# Mutating a nanobody against a DNA specificity protein

The target is a type I restriction modification DNA specificity domain-containing protein from Bacillota.

Target sequence: MKMIKLCDLASYINGYAFKPEDRGDVGLPIIRIQDLTGNAHDLGFYNGEYPPKIEINNGDVLISWSASLGVYVWNRGKALLNQHIFKVVFDKEHIDKNYFVYALMCKLSEMKTKNSWCNYETYYKKRL

Starting nanobody, numbered sequentially like the target: QVQLQESGGGLVQAGGSLRLSCAVSGITYPLEFMYWYRQAPGKQRELVAIIRIAGLAMYADSAKGRFTISRDNTKNTVYLQMDNLKPEDTAVYYCNAADDDVSYWGQGTQVTVSS

Folding the sequences together gives this model.
Amino acid sequence: MKMIKLCDLASYINGYAFKPEDRGDVGLPIIRIQDLTGNAHDLGFYNGEYPPKIEINNGDVLISWSASLGVYVWNRGKALLNQHIFKVVFDKEHIDKNYFVYALMCKLSEMKTKNSWCNYETYYKKRL
Amino acid sequence: QVQLQESGGGLVQAGGSLRLSCAVSGITYPLEFMYWYRQAPGKQRELVAIIRIAGLAMYADSAKGRFTISRDNTKNTVYLQMDNLKPEDTAVYYCNAADDDVSYWGQGTQVTVSS
Repeated sequence: MKMIKLCDLASYINGYAFKPEDRGDVGLPIIRIQDLTGNAHDLGFYNGEYPPKIEINNGDVLISWSASLGVYVWNRGKALLNQHIFKVVFDKEHIDKNYFVYALMCKLSEMKTKNSWCNYETYYKKRL
Repeated sequence: QVQLQESGGGLVQAGGSLRLSCAVSGITYPLEFMYWYRQAPGKQRELVAIIRIAGLAMYADSAKGRFTISRDNTKNTVYLQMDNLKPEDTAVYYCNAADDDVSYWGQGTQVTVSS
């Protein structure tokens, strides 16, 4: 077991900077922080070209870095990630996804007050 | 009509410094997030830094320790201080102002770092 920075555990992909005119009635849903934290009355859709990296699918881990700081496991189908939400890509260290989510949840209050949230260190075991 | 105008780009030798500015006009209130992105020739646009309205900042790995993002909410302006510049920092730098509902982009400013 060793301490490691969140930045060294995974990659964090920021969502796409959709413009107001990008939100329509057709295509894939755009997921905003308000769609993660509350009852979204007016879910927006996008039917244009987008970078593949902002696509989210069931099981993806999402982190919102705002006043509504949180960690989420996505489970509502294929969608497009809006700006200020980060998709976690486990491409650096072998870490259990459920453990990662649990560890982040334990650190959320500390992360809200820090300048760079991914500089947080946490304990993890090598691949279980 | 919200507009973002970047300035402060140019040609600089490796090891040098530049300070980018981005002024937001068309609204009188600051937005929650201000970003700097960059796009080098033949590459995809990448995040450089983010700063929240309260002044908390996040940096991409390539920018840490060399770049500093700051903002002046009374002038509705964001800055990027770039020190110890490397040829790999050559790119068009884009300002972006956003919250959960809106996102506005500038036209970009060229930064060229010669070896």

Every structure here, and every gain, loss or tie in binding, is a computational estimate rather than a measurement.

## I50N

The binder's I50, in CDR2, rests against target W65 and F86. Is binding lost with I50N?

Yes, predicted binding declines, so the starting design stays. The variant cannot be placed reliably on the target, but a polar amide is probably a poorer partner than isoleucine for these aromatic rings.

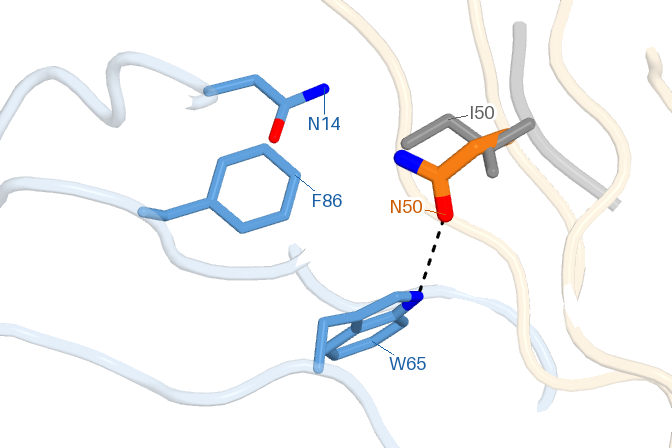
I50N near target N14, W65 and F86, with the old side chain gray, the new one orange and target residues blue. The close-ups each come from a single predicted structure, whose polar contacts are dashed; the text follows the consensus of the predictions, so the two can differ.

## L56N

Also in CDR2, L56 touches target W65, K114 and N115. Is the L56N variant likely to gain or lose affinity?

It is predicted to gain, and becomes the best design so far. N56 still touches W65 and N115 and hydrogen-bonds to the K114 backbone, which leucine's side chain cannot do and which may explain the gain in this setting. Elsewhere, binder L47 meets target N14, while binder D100 gains packing with target Q34 but loses its bond to N82.

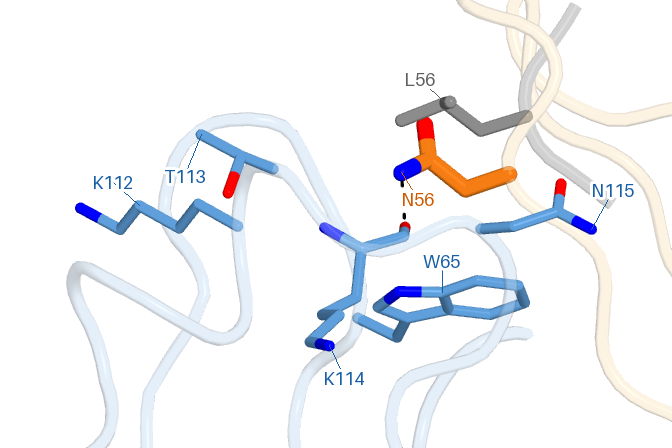
L56N beside target W65, K114 and N115.

## R52N, A57I and V102D

In CDR2, R52 contacts target W65 and S66, and the A57 backbone bonds to target N115 and S116. V102, in CDR3, has no lasting contact. What do R52N, A57I and V102D do to the interaction?

They tighten the modelled interaction greatly, and all are kept. N52 bonds to the backbones of W65 and S66. I57 lies against S116 and pairs its backbone with those of target N115 and W117, while D102 finds no steady partner. Binder E32, F33 and L47 gain contacts with target A67, I33 and F86 respectively, though N56 loses its K114 bond. A closer fit of CDR2 is a plausible cause, but no single mutation can be credited.

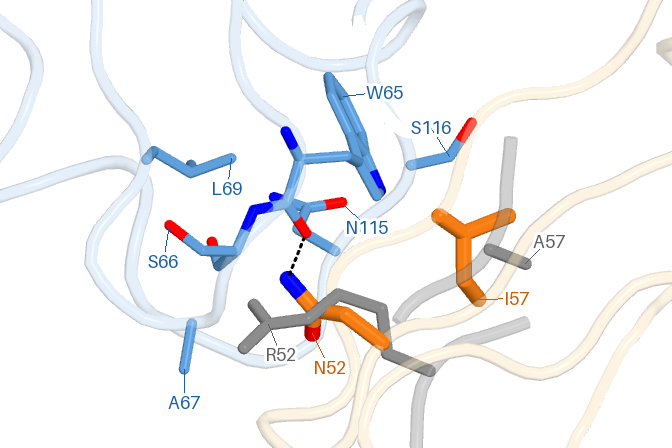
R52N and A57I with target W65, S66, N115 and S116.

## N56L

Binder N56 now touches target W65, L69 and K112, and bonds to the backbones of target M111 and T113. How would N56L change the interaction?

The prediction shows little change, so N56 stays. Leucine keeps the W65 and L69 contacts, including a bond from its own backbone to W65, but gives up the rest. Burying a nonpolar side chain may offset those losses, and asparagine's earlier advantage seems to depend on its neighbors.

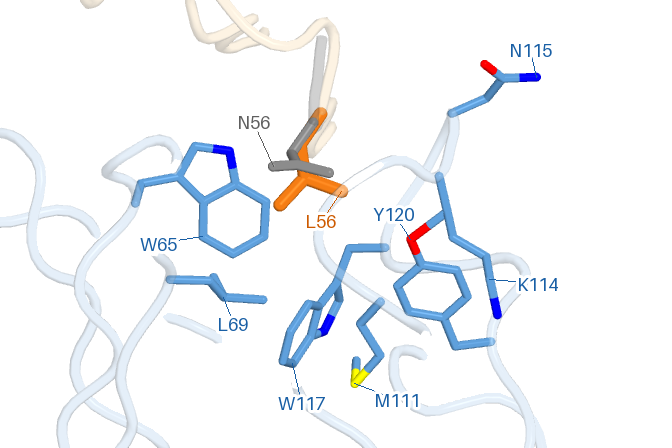
N56L among target W65, L69, M111 and Y120.

## G55E

G55, in CDR2, only grazes target K114 and N115. Is binding lost with G55E?

No, predicted binding is preserved, and glycine stays. E55 leans on K114 and forms a backbone hydrogen bond with N115, yet these added contacts bring no evident benefit.

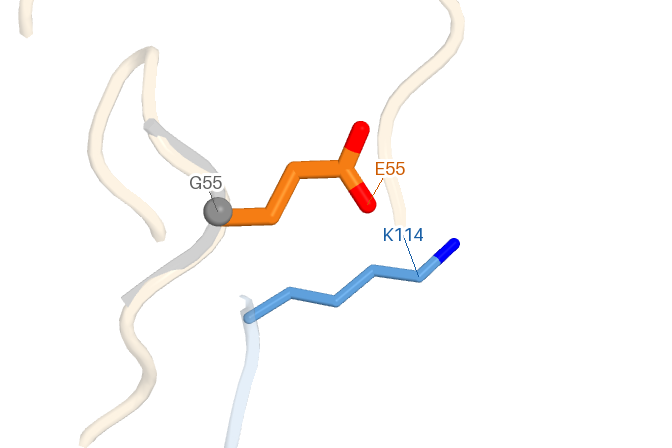
G55E beside target K114.

## M34K, N56L and A98S

M34, in CDR1, has no lasting contact, N56 sits against target W65, L69 and K112, and A98, in CDR3, brushes target Q83 and H84. Is a variant with M34K, N56L and A98S likely to gain or lose affinity?

A gain is predicted, making this the best design so far. L56 nestles against target W65, L69 and Y120. K34 and S98 engage no more than their predecessors, and binder E32 loses its bond to target A67. Because N56L alone is neutral, the gain probably needs at least one of the other mutations, though the contacts do not show why.

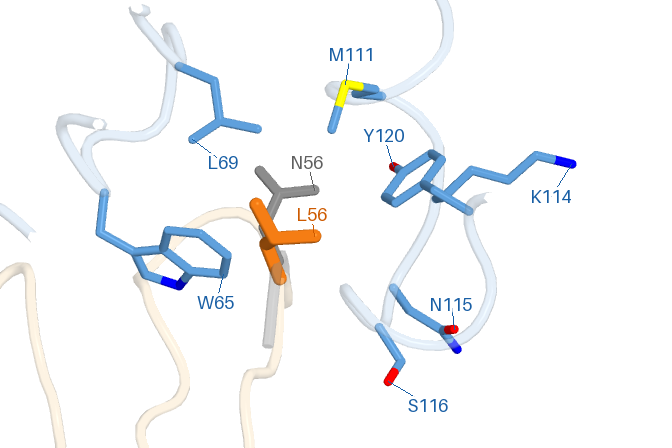
N56L with target W65, L69 and Y120.

## F33H, G55R and I57P

F33, in CDR1, packs against target W65 and H84. In CDR2, G55 grazes target N115, and I57 pairs with the backbone of target N115 and W117. What do F33H, G55R and I57P do to the interaction?

They loosen it sharply in the prediction, leaving no dependable structure, and are dropped. Proline lacks a backbone NH and may disrupt the pairing. The more polar histidine, or arginine's charge near target K114, could also contribute.

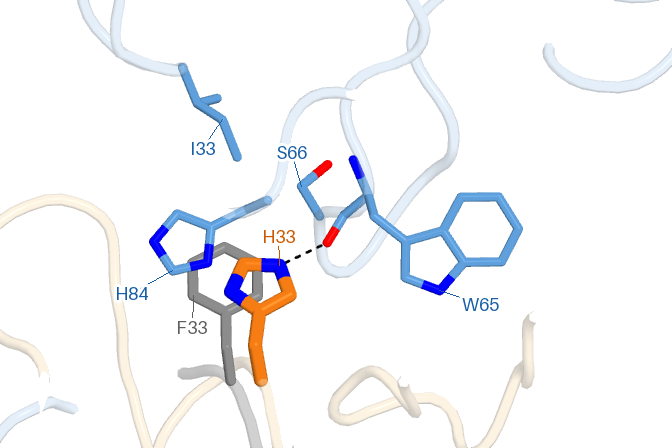
F33H near target W65 and H84.

## F33Q

The ring of binder F33 lies against target W65 and H84. How would F33Q alone change the interaction?

It is predicted to weaken it, so F33 stays. Glutamine touches both residues and bonds to the W65 backbone, but binder N52 and L56 lose their own bonds to W65. A flat, nonpolar ring probably suits this spot better than an amide that disturbs nearby bonding.

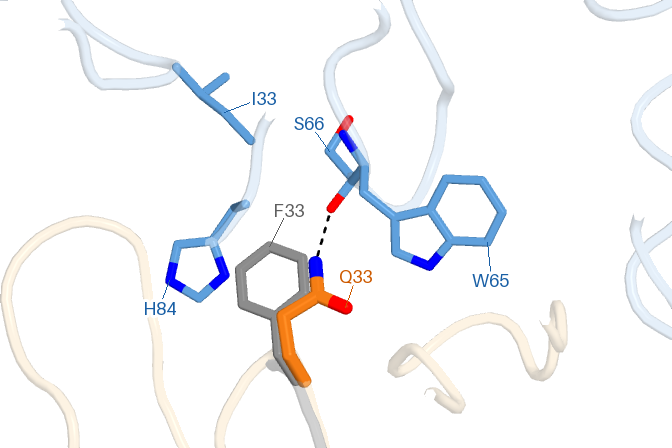
F33Q with target W65, S66 and H84.

## L56I

Binder L56 touches target W65, L69 and Y120. Is binding lost with L56I?

No, computed binding holds, and leucine is retained. Isoleucine loses Y120 but keeps the other packing and the backbone bond to W65, suggesting that the Y120 contact adds little.

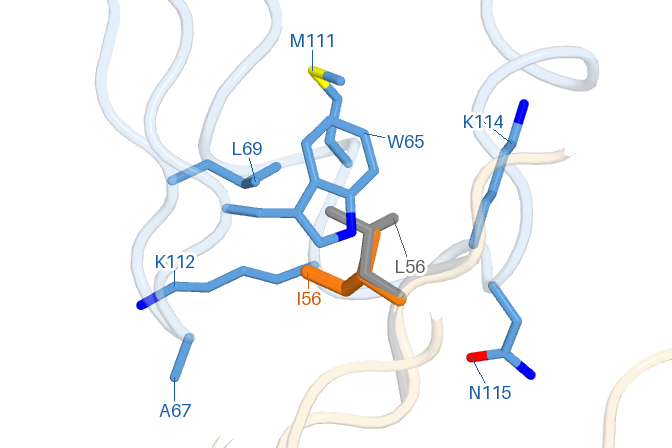
L56I near target W65 and L69.

## N96K, D100E and D101S

In CDR3, N96 bonds to target Q83, D100 engages target R32, I33, Q34 and N82, and D101 forms a salt bridge with R32. Is a variant with N96K, D100E and D101S likely to gain or lose affinity?

A large loss is predicted, and the variant is set aside. Its placement is too uncertain to give contacts. This polar network probably depends on side-chain length and charge, and the mutations alter both, although their effects cannot be separated.

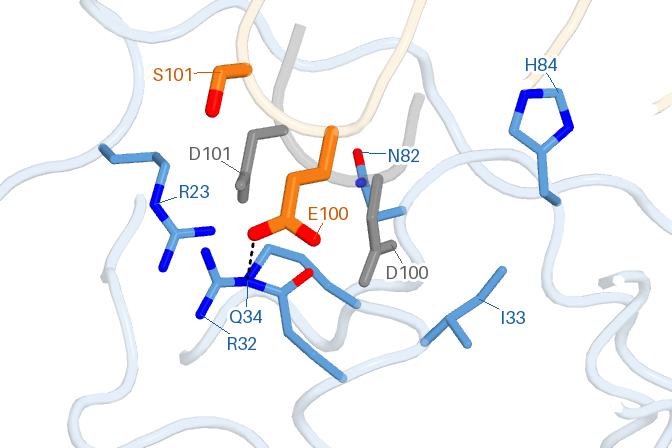
D100E and D101S near target R23, R32, Q34 and N82.

## I50Y

Binder I50 still touches target W65 and F86. What does I50Y do to the interaction?

It loosens the modelled interaction greatly, so isoleucine stays. Tyrosine touches W65 and bonds to its backbone but loses F86, while binder F33 and N52 stop packing against W65. The larger ring likely crowds its neighbors. Together with I50N, this suggests a site for a compact, nonpolar side chain.

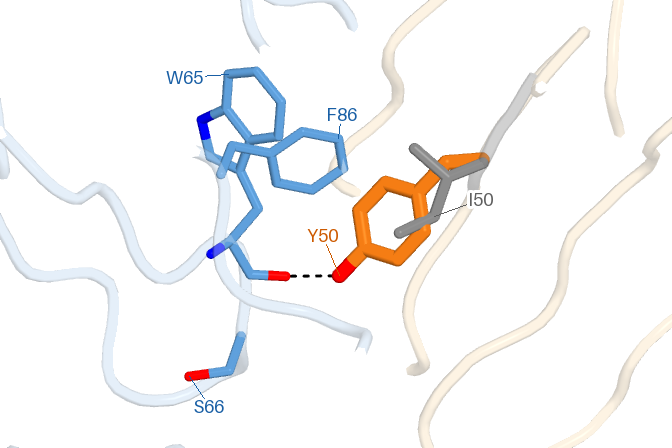
I50Y with target W65, S66 and F86.

## S98L, D101W and D102V

In CDR3, S98 skims target Q83 and H84, and D102 skims target P20. D101 bonds to target R23 and Q34 and pairs with the charge of R32. How would S98L, D101W and D102V change the interaction?

They are predicted to weaken it severely and are not kept. No trustworthy complex emerges. Trading the salt bridge for a bulky tryptophan is a plausible cause, but the other mutations may share the blame.

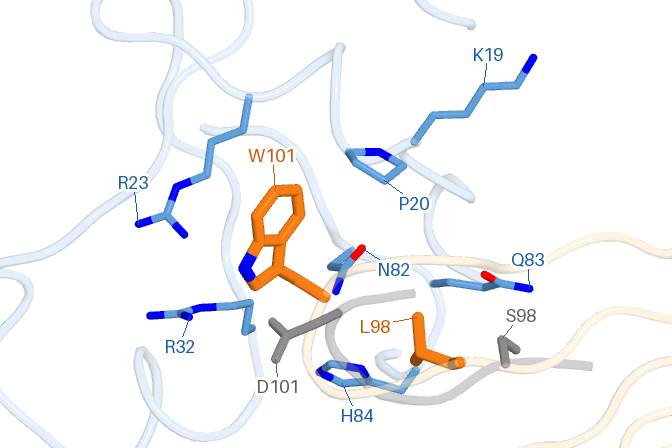
D101W and S98L near target R23, R32, Q83 and H84.

## N52T, M58R and S103N

In CDR2, N52 bonds to the backbone of target W65 and S66, and M58 lies among target Y12, W65, F86 and W117. S103, in CDR3, bonds to target Q83. Is binding lost with N52T, M58R and S103N?

Yes, predicted binding falls steeply, and the best design so far stands. The new contacts cannot be modelled with confidence. Arginine may bury a charge where methionine fits comfortably, and the other mutations may break hydrogen bonds.

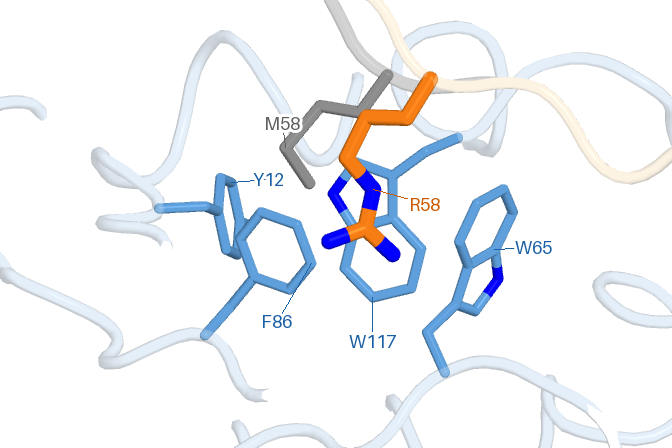
M58R among target Y12, W65, F86 and W117.

## G55N, I57F and D101S

Binder G55 grazes target N115, I57 pairs with the target backbone at N115 and W117, and D101 holds target R23, R32 and Q34. Is a variant with G55N, I57F and D101S likely to gain or lose affinity?

It is expected to lose a great deal and is discarded. N55 remains marginal, F57 loses the backbone bond to N115, and S101 merely brushes Q34. Every variant replacing D101 fares much worse, which hints that its salt bridge matters, but none changes it alone.

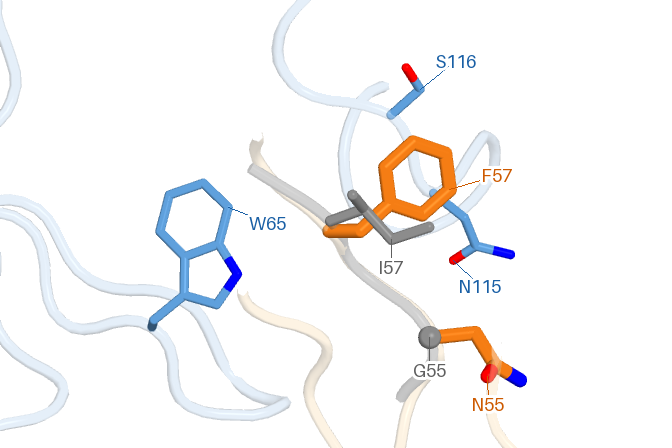
I57F and G55N with target W65, N115 and S116.

## I50Q, G55I and D102L

Binder I50 rests on target W65 and F86, while binder G55 and D102 lightly touch target N115 and P20 respectively. What do I50Q, G55I and D102L do to the interaction?

They loosen the computed interaction greatly and are not adopted. Q50 still reaches both rings, I55 makes only glancing contact, and L102 has no steady partner. Binder N52 loses its hold on W65. Polarity at position 50 may again be unfavorable, though this variant does not isolate it.

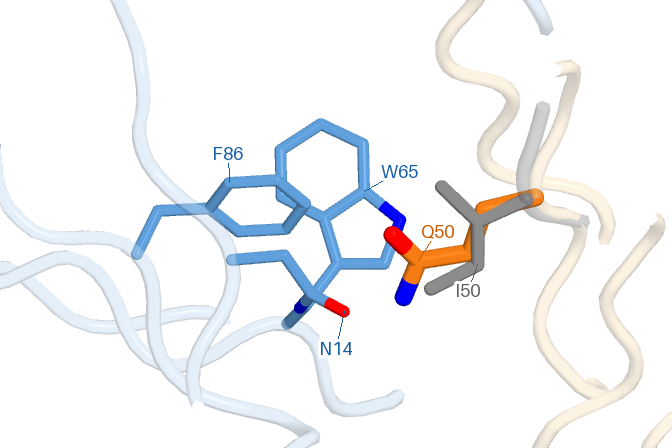
I50Q near target N14, W65 and F86.

## What this target wants from a binder

The best design overall carries M34K, R52N, A57I, A98S and V102D, with position 56 back to leucine. It is predicted to bind far better than the start, with a confidently modelled interface.

Final sequence: QVQLQESGGGLVQAGGSLRLSCAVSGITYPLEFKYWYRQAPGKQRELVAIINIAGLIMYADSAKGRFTISRDNTKNTVYLQMDNLKPEDTAVYYCNASDDDDSYWGQGTQVTVSS

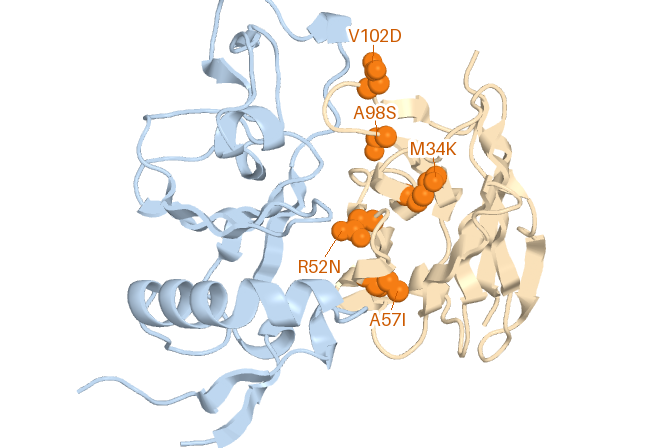
The final complex, with the target pale blue, the binder pale orange and side chains that differ from the start as orange spheres.

The predictions favor nonpolar packing around target W65 and F86, supplied by the binder's aromatic F33, compact I50 and flexible M58. Nearby, they favor a CDR2 that bonds to the target backbone through the short amide of N52 and the main chain of I57. Binder position 56 accepts leucine, isoleucine or asparagine, and position 55 tolerates glutamate.

On the polar side, the favored design keeps acidic D100 and D101 against target R32 and Q34, with binder Y35, Y37, N96 and S103 hydrogen-bonding to target Q83.

The clearest changes to avoid are asparagine or tyrosine at binder position 50 and glutamine at 33. Proline at 57, arginine at 58 and replacement of D100 or D101 also look unfavorable, though only combined mutations support that advice.